One leucine on a strand of the target lies where all three binding loops of a nanobody meet. Around it spreads a mixed surface of greasy, polar and acidic side chains. The target is a DUF2314 domain-containing protein from Reichenbachiellaceae, and the sequence used may be just one domain of it. Nothing here has been tested at the bench: structures and effects on binding alike come from a model.

Target sequence: MPKFLRLYNMYSSDSTWTFYVKYGFENSETTEHMWVNLLQTEPSFLGILDNIPQVVTHVSYLDTIEFSSNAVEDFIVYHGDTLIMGDYLTVAHELLNN

Starting nanobody: EVQLVESGGGLVQPGGSLRLSCTASGMSDDKYTMGWYRQAPGNQRELAATINDDYRIYYADSVKGRFTISRDKNTVYLQMNSLKPEDTAVYYCHLYLLGGTRAHGQYWGQGTQVTVSS

Co-folded model of the target and the binder:
Amino acid sequence: MPKFLRLYNMYSSDSTWTFYVKYGFENSETTEHMWVNLLQTEPSFLGILDNIPQVVTHVSYLDTIEFSSNAVEDFIVYHGDTLIMGDYLTVAHELLNN
Amino acid sequence: EVQLVESGGGLVQPGGSLRLSCTASGMSDDKYTMGWYRQAPGNQRELAATINDDYRIYYADSVKGRFTISRDKNTVYLQMNSLKPEDTAVYYCHLYLLGGTRAHGQYWGQGTQVTVSS
Repeated sequence: MPKFLRLYNMYSSDSTWTFYVKYGFENSETTEHMWVNLLQTEPSFLGILDNIPQVVTHVSYLDTIEFSSNAVEDFIVYHGDTLIMGDYLTVAHELLNN
Repeated sequence: EVQLVESGGGLVQPGGSLRLSCTASGMSDDKYTMGWYRQAPGNQRELAATINDDYRIYYADSVKGRFTISRDKNTVYLQMNSLKPEDTAVYYCHLYLLGGTRAHGQYWGQGTQVTVSS
């Protein structure tokens, strides 16, 4: 988390940098884990939902989502097409599910 | 290339109203979220309101009940009522569009000044 936030604070105004967080969206039965493009950390964490929900119905693709940093499960950071943060397995998994 | 053109800013007394508009062009897809951010001197830019391609809306708590966002295809509006001095800021139109690679396009307007002063 601290490295991710340092990169965000440094580069978030540069449109060639892209910041994703993985967040668990719960209904009464299950949790659906989806990626959110981070837009803001202050005064609260806001991002745009960049996955199409398959199970939960309370959020939709391209919604603005307010969330707690404590509930963030994973991170990906790109500069252009270059992976800056995130592991190889996580990125490969994302590509296979898209 | 995506371009955003804002208008509607100005000077208004406390309790007054202003209507901002922003027209987007050059998008490669019809699925994008538009919104308004604002930045007061010495502060970070903060989100005020967004509206997605399916017309689903988010408001920041600081503007909820006073500001109304609406959208007609590629044009977004922000009706600002009951304006307070703390609403004084440069207001930026924002567009989030999925890019052609893993990078996603965020696009910003030039900004329009809103000043609330007696």

Numbering runs sequentially along each chain, not by an antibody scheme. The central leucine is the target's Leu62, touched by the binder's Thr33 in CDR1, Asn52 in CDR2 and Tyr96 in CDR3. Each mutant is made from the current lead, the best design so far, and compared with it.

## Arginine at 98

The first mutant has arginine in place of Leu98, a CDR3 residue that only grazes the target's Asp50 and Tyr61. With this edit, the binder's predicted hold on the target tightens greatly.

The arginine lies against the target's Asp50, forms a salt bridge with it, and hydrogen bonds to the backbone of the target's Leu95. Nearby, the binder's Tyr96 switches its hydrogen bond from the target's Asn37 to Asp50, and the binder's Gln106 takes over at Asn37, while its Arg102 loses some contacts. A long cation probably suits this acidic spot better than leucine does. This mutant becomes the lead.

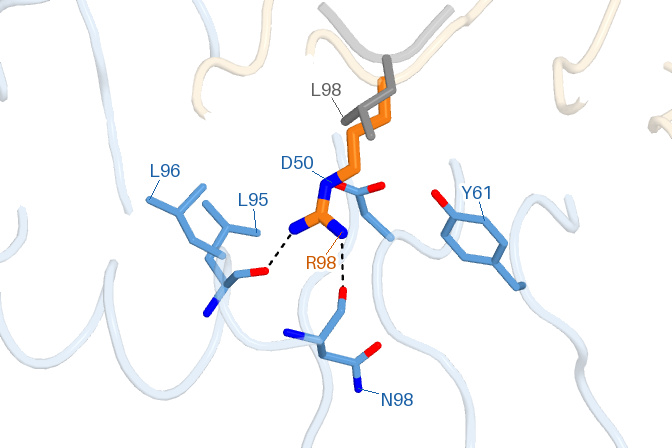
Arginine (new, orange) in place of Leu98 (old, gray), with the target's Asp50, Tyr61 and Leu95 in blue. These views use one predicted model apiece and draw its polar contacts as dashes; a bond that most other predictions lack is treated as absent in the text.

## Tryptophan at 106

Next comes tryptophan in place of Gln106, the CDR3 residue now hydrogen bonded to the target's Asn37. There is reason to expect that this edit makes binding weaker.

The tryptophan keeps that bond and adds packing on the target's Asn37 and Leu39, so the contacts do not explain the loss. Glutamine stays.

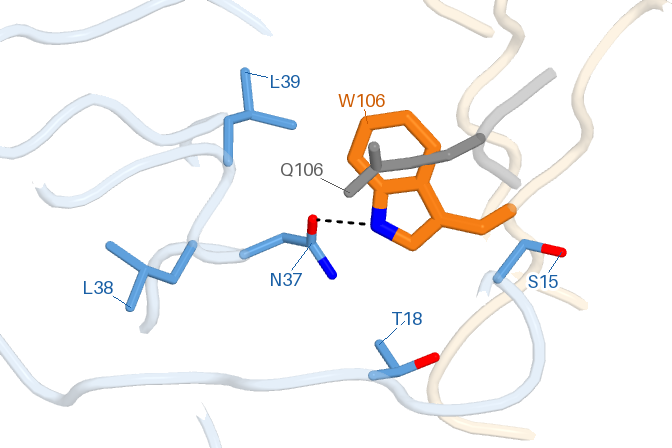
Tryptophan in place of Gln106, near the target's Asn37 and Leu39.

## Glutamate at 58

In CDR2, Tyr58 rests on the target's Leu46 and Thr64 and hydrogen bonds to its Glu66. Carrying glutamate in place of Tyr58, the binder is predicted to bind far worse than the current lead.

The model finds no reliable arrangement for the complex. Plausibly, losing the ring removes packing while the new carboxylate repels the target's Glu66. The edit is dropped.

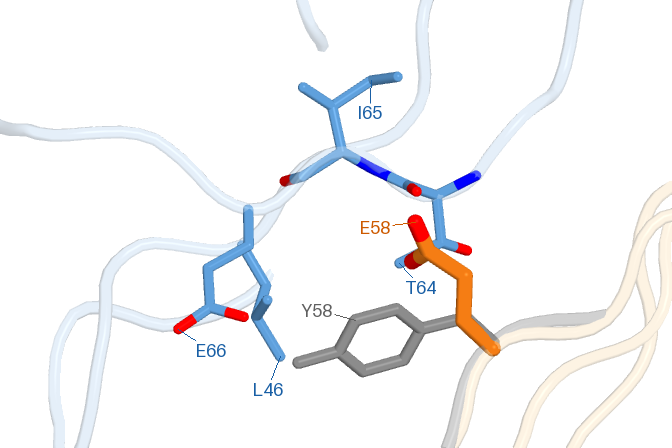
Glutamate in place of Tyr58, laid onto the earlier pose beside the target's Leu46, Thr64 and Glu66.

## Leucine at 52

This mutant has leucine in place of Asn52, which packs against the target's Leu62 and hydrogen bonds to its Asp63. It seems from the model that the variant binds much less strongly than the current lead.

Its placement on the target is uncertain. Leucine is close to asparagine in size but cannot donate a side-chain hydrogen bond, which may leave the target's Asp63 covered and unsatisfied. Asparagine stays.

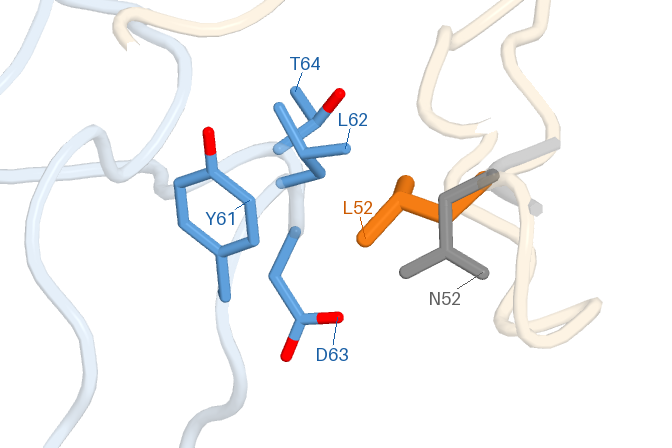
Leucine in place of Asn52, overlaid on the earlier pose near the target's Leu62 and Asp63.

## Valine at 31, lysine at 98

Two edits come together: valine in place of Lys31, a CDR1 residue that brushes the target's Tyr61 and Leu62, and lysine in place of Arg98, the partner of the target's Asp50. With both, the modelled hold loosens.

The valine is as peripheral as its predecessor. The new lysine makes neither the salt bridge nor the backbone hydrogen bond, suggesting that arginine's reach and shape matter beyond its charge. The edits are not separated, however, and neither is kept.

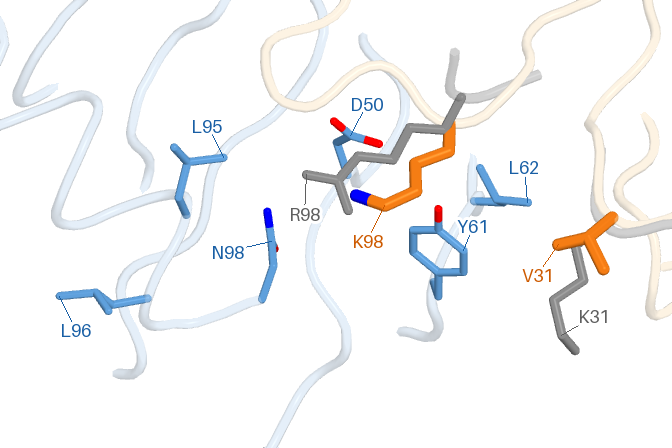
Lysine in place of Arg98 and valine in place of Lys31, with the target's Asp50, Tyr61 and Leu62.

## Tryptophan at 58, tyrosine at 102

Here tryptophan in place of Tyr58 accompanies tyrosine in place of Arg102. The old tyrosine touches the target's Leu46, Thr64 and Glu66, and the old arginine, in CDR3, forms a salt bridge with its Asp81. The pair is expected to make binding neither stronger nor weaker.

Tryptophan preserves the packing but not the bond to the target's Glu66. The new tyrosine gives up the salt bridge and lies on the target's Tyr78 and Asp81. Added packing may offset the lost polar contacts. The lead is unchanged.

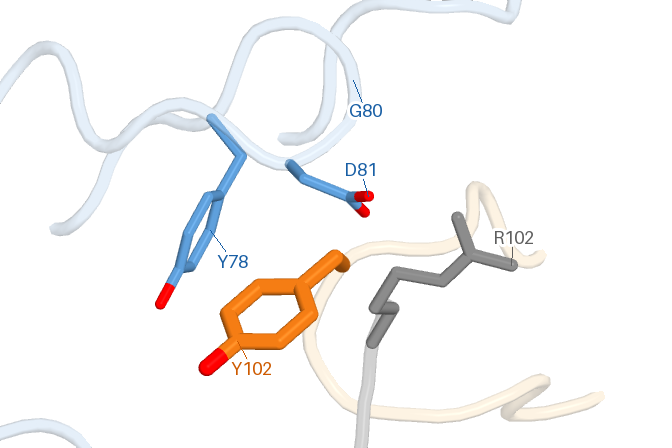
Tyrosine in place of Arg102, beside the target's Tyr78 and Asp81.

## Proline at 102

The same salt bridge to the target's Asp81 is at stake with proline in place of Arg102. Carrying this edit, the binder is predicted to bind better than the current lead.

Proline nestles among the target's Tyr20, Tyr78, Leu95 and Leu96, and its backbone hydrogen bonds to Tyr20. A compact ring on this hydrophobic patch appears to be worth more than the charge pair, and it may also stiffen the loop. The proline is carried forward.

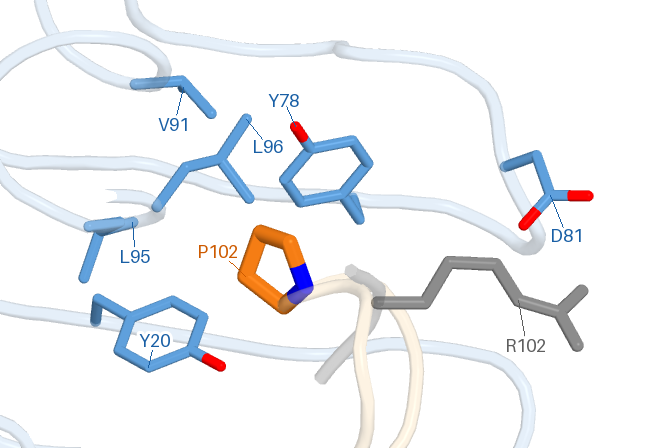
Proline in place of Arg102, among the target's Tyr20, Tyr78, Leu95 and Leu96.

## Leucine at 98, arginine at 103

This mutant combines leucine in place of Arg98, the partner of the target's Asp50, with arginine in place of Ala103. That CDR3 alanine packs on the target's Tyr78 and bonds through its backbone to the target's Thr18. The variant seems, by prediction, to bind much less strongly.

Leucine packs on the target's Asp50, Tyr61 and Leu62 but offers no salt bridge, and the new arginine only skims the target's Gly80 and Asp81. The binder's Pro102 also loses the target's Tyr20. Undoing the first mutant's edit probably costs something, though both edits may contribute. Both are discarded.

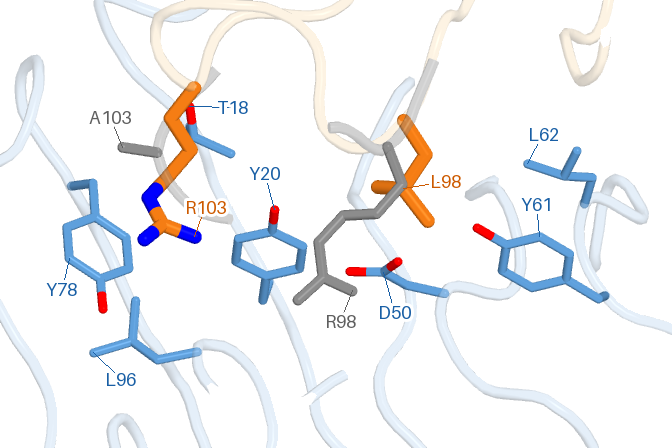
Leucine in place of Arg98 and arginine in place of Ala103, with the target's Thr18, Tyr20, Asp50 and Tyr78.

## Lysine at 56

Arg56 in CDR2 lies along the target's Ser60 and forms a salt bridge with its Asp63. With lysine in place of Arg56, the computed hold is essentially unchanged.

Lysine loses the serine contact but keeps the salt bridge, so either cation seems to serve here. The lead retains arginine.

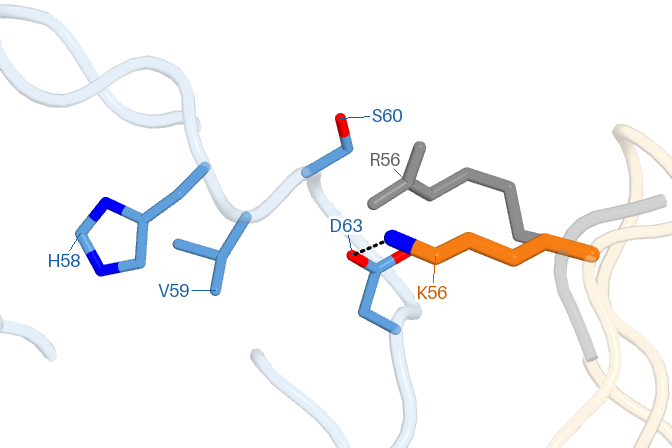
Lysine in place of Arg56, near the target's Ser60 and Asp63.

## Glycine at 52

Glycine in place of Asn52 removes the side chain that meets the target's Leu62 and Asp63. There is reason to expect that this makes binding far weaker.

No dependable pose emerges. Since both leucine and glycine fare badly, the position probably needs asparagine's combination of modest size and hydrogen bonding. The edit is dropped.

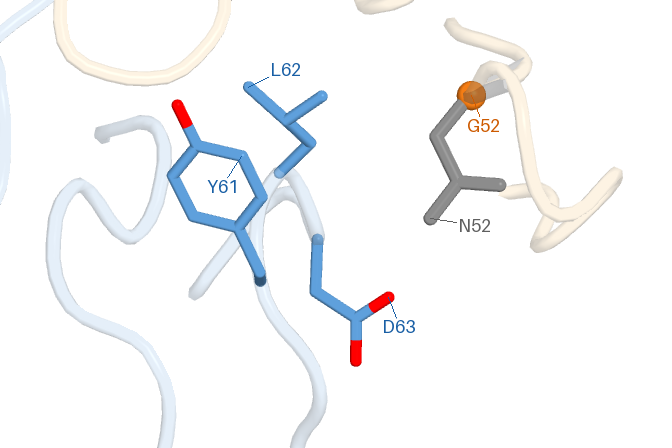
Glycine in place of Asn52, set on the earlier pose by the target's Leu62 and Asp63.

## Tyrosine at 56

Tyrosine in place of Arg56 puts a neutral ring where a cation meets the target's Ser60 and Asp63. This binder is predicted to bind far worse than the current lead.

The ring scarcely reaches the target's Asp63, and the binder's Gln106 loses its bond to the target's Asn37. Set beside the lysine mutant, this points to positive charge as the important feature. Arginine stays.

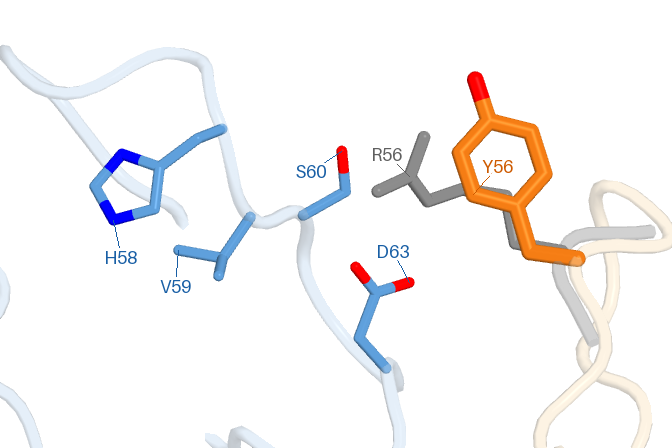
Tyrosine in place of Arg56, near the target's Ser60 and Asp63.

## Leucine at 58

Leucine in place of Tyr58 offers an aliphatic side chain where the ring touches the target's Leu46, Thr64 and Glu66. In the model, this variant seems to bind much less strongly.

The complex cannot be placed with confidence. Leucine is uncharged, so repulsion is unlikely to be the whole story behind the glutamate result, and the missing flat ring is a plausible common cause. The lead stands.

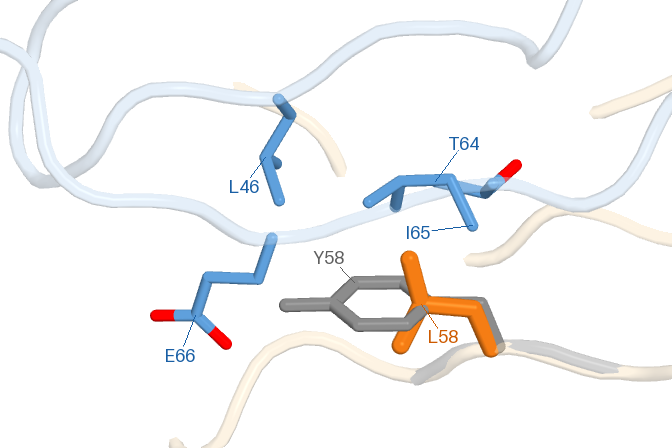
Leucine in place of Tyr58, laid onto the earlier pose beside the target's Leu46, Thr64 and Glu66.

## Isoleucine at 96

The binder's Tyr96 packs on the target's Asn37, Ile48 and Leu62 and hydrogen bonds to its Asp50. With isoleucine in place of Tyr96, the predicted hold loosens.

Isoleucine still touches the target's Asn37 and Ile48 but misses Leu62 and Asp50, and neighbouring binder residues lose contacts too. The branched side chain is probably too short to fill the space. It is not kept.

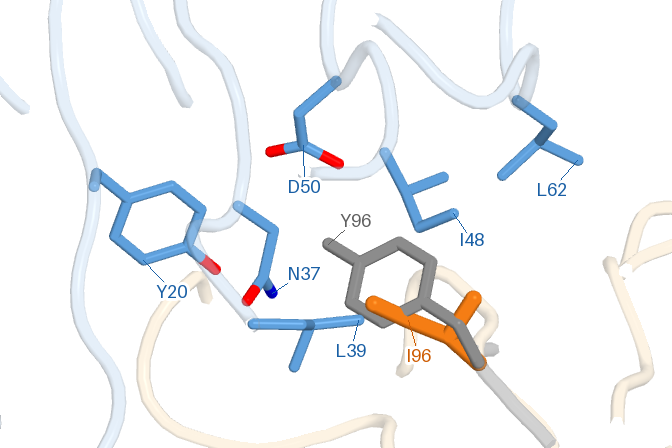
Isoleucine in place of Tyr96, with the target's Asn37, Ile48, Asp50 and Leu62.

## Phenylalanine at 96

Phenylalanine in place of Tyr96 removes only the hydroxyl that bonds to the target's Asp50. This edit is expected to make binding neither stronger nor weaker.

The ring packs on the target's Asn37, Ile48, Asp50 and Leu62. Filling the space apparently matters more than making the hydrogen bond. The lead keeps tyrosine.

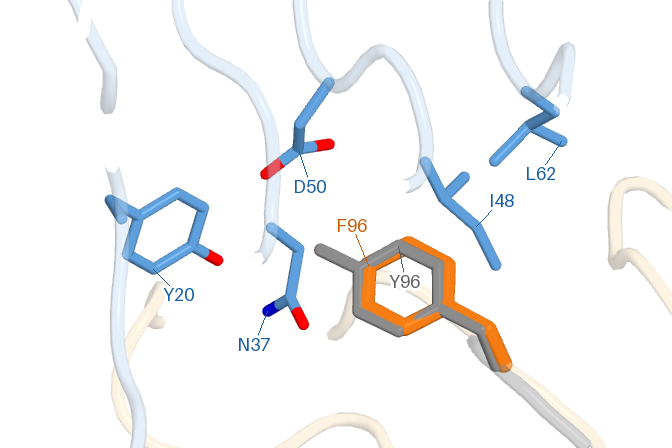
Phenylalanine in place of Tyr96, with the target's Asn37, Ile48, Asp50 and Leu62.

## Phenylalanine at 58, aspartate at 96

This mutant has phenylalanine in place of Tyr58 and aspartate in place of Tyr96. The old rings hydrogen bond to the target's Glu66 and Asp50, respectively, and pack on the surface nearby. Carrying both edits, the binder is predicted to bind far worse.

The model gives no trustworthy pose. A short acid between the target's Ile48 and Asp50 is a likely liability, but phenylalanine also forfeits a hydrogen bond, and the effects cannot be told apart. Neither edit survives.

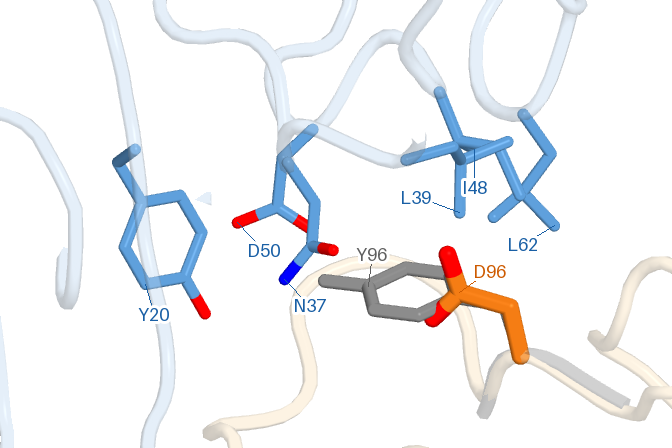
Aspartate in place of Tyr96, overlaid on the earlier pose near the target's Ile48, Asp50 and Leu62.

## Alanine at 32, methionine at 96

Alanine in place of Tyr32, a CDR1 residue that grazes the target's Leu62, comes with methionine in place of Tyr96, which spans the target's Asn37, Ile48, Asp50 and Leu62. The variant seems, in the model, to bind about as strongly as the current lead.

Alanine remains marginal, while methionine reaches all the same partners, suggesting that length can stand in for a ring. The binder's Arg98 loses its salt bridge, perhaps offset by new hydrogen bonds from its framework Gln44 to the target's Thr41 and Glu42. The lead does not change.

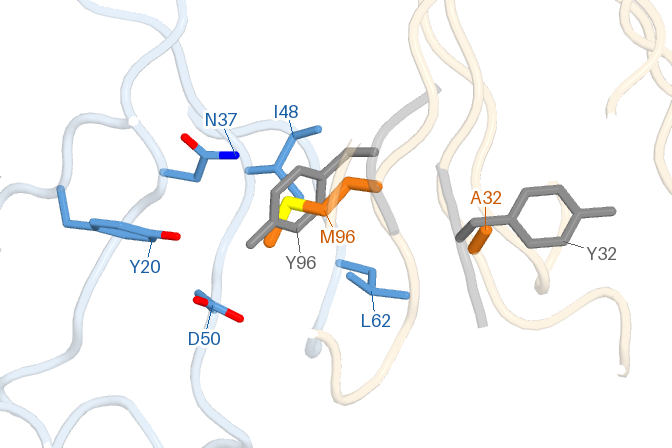
Methionine in place of Tyr96 and alanine in place of Tyr32, with the target's Asn37, Ile48, Asp50 and Leu62.

## Threonine at 100

Gly100 in CDR3 makes only glancing contact with the target's Leu96. With threonine in place of Gly100, the predicted hold stays about the same.

Threonine is equally detached, so it probably has little to gain or disturb. Glycine stays.

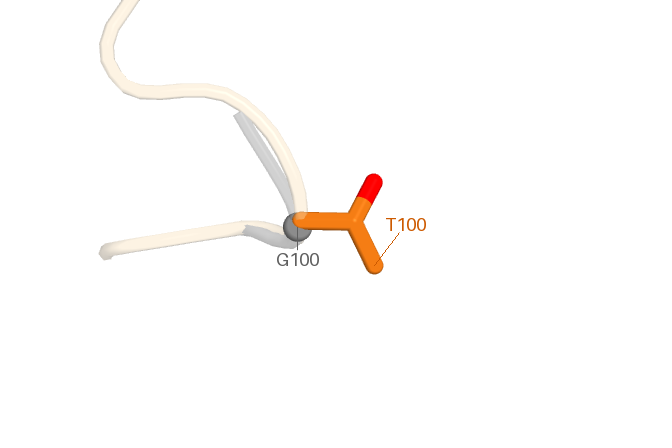
Threonine in place of Gly100, with no target residue close enough to be drawn.

## Histidine at 58, asparagine at 106

Histidine in place of Tyr58 is paired with asparagine in place of Gln106. The tyrosine touches the target's Leu46, Thr64 and Glu66, and the glutamine bonds to the target's Asn37 and the backbone of its Leu38. There is reason to expect that these edits make binding stronger.

Histidine leaves the target's Leu46 but keeps a ring on Thr64 and a hydrogen bond to Glu66. Asparagine keeps only the bond to the target's Asn37, and the binder's Gln44 gains bonds to the target's Thr41 and Glu42. Smaller side chains may let the binder settle closer, but Gln44 makes those bonds in an unimproved mutant too, so the contacts do not fully explain the gain. Both edits are kept, and neither can be credited alone.

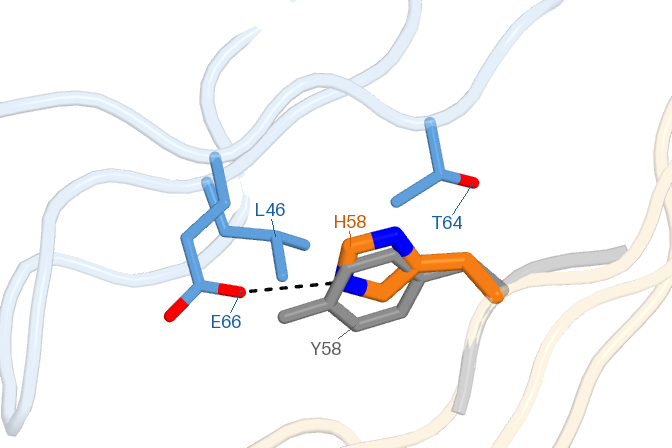
Histidine in place of Tyr58, with the target's Leu46, Thr64 and Glu66.

## What the target wants

The best design overall carries His58, Arg98, Pro102 and Asn106. Its modelled interface is confident, and it is predicted to bind far better than the starting nanobody.

Final nanobody: EVQLVESGGGLVQPGGSLRLSCTASGMSDDKYTMGWYRQAPGNQRELAATINDDYRIHYADSVKGRFTISRDKNTVYLQMNSLKPEDTAVYYCHLYLRGGTPAHGNYWGQGTQVTVSS

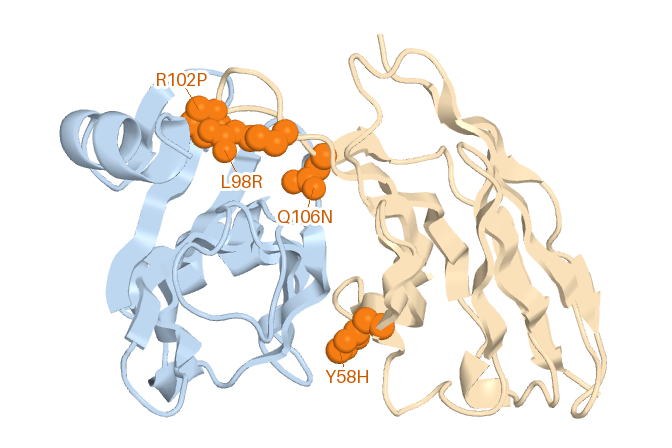
The final complex, with the target in pale blue, the binder in pale orange and the side chains that differ from the start as orange spheres.

The predictions favor meeting the target's acids with cations and donors: arginine at binder position 98 for Asp50, and asparagine at 52 with arginine or lysine at 56 for Asp63. At binder position 58 they favor an aromatic ring on the target's Thr64, with histidine or tyrosine also bonding to its Glu66.

The greasy patches call for fit. Binder position 96 does best with a long or aromatic side chain reaching the target's Ile48 and Leu62, and position 102 with proline against the target's Tyr20, Tyr78, Leu95 and Leu96. A small amide at 106 suits the target's Asn37, while binder positions 31, 32 and 100 barely take part.

The predictions argue against acids facing acids, giving up the asparagine at 52, the charge at 56 or the ring at 58, a short side chain at 96, and tryptophan at 106.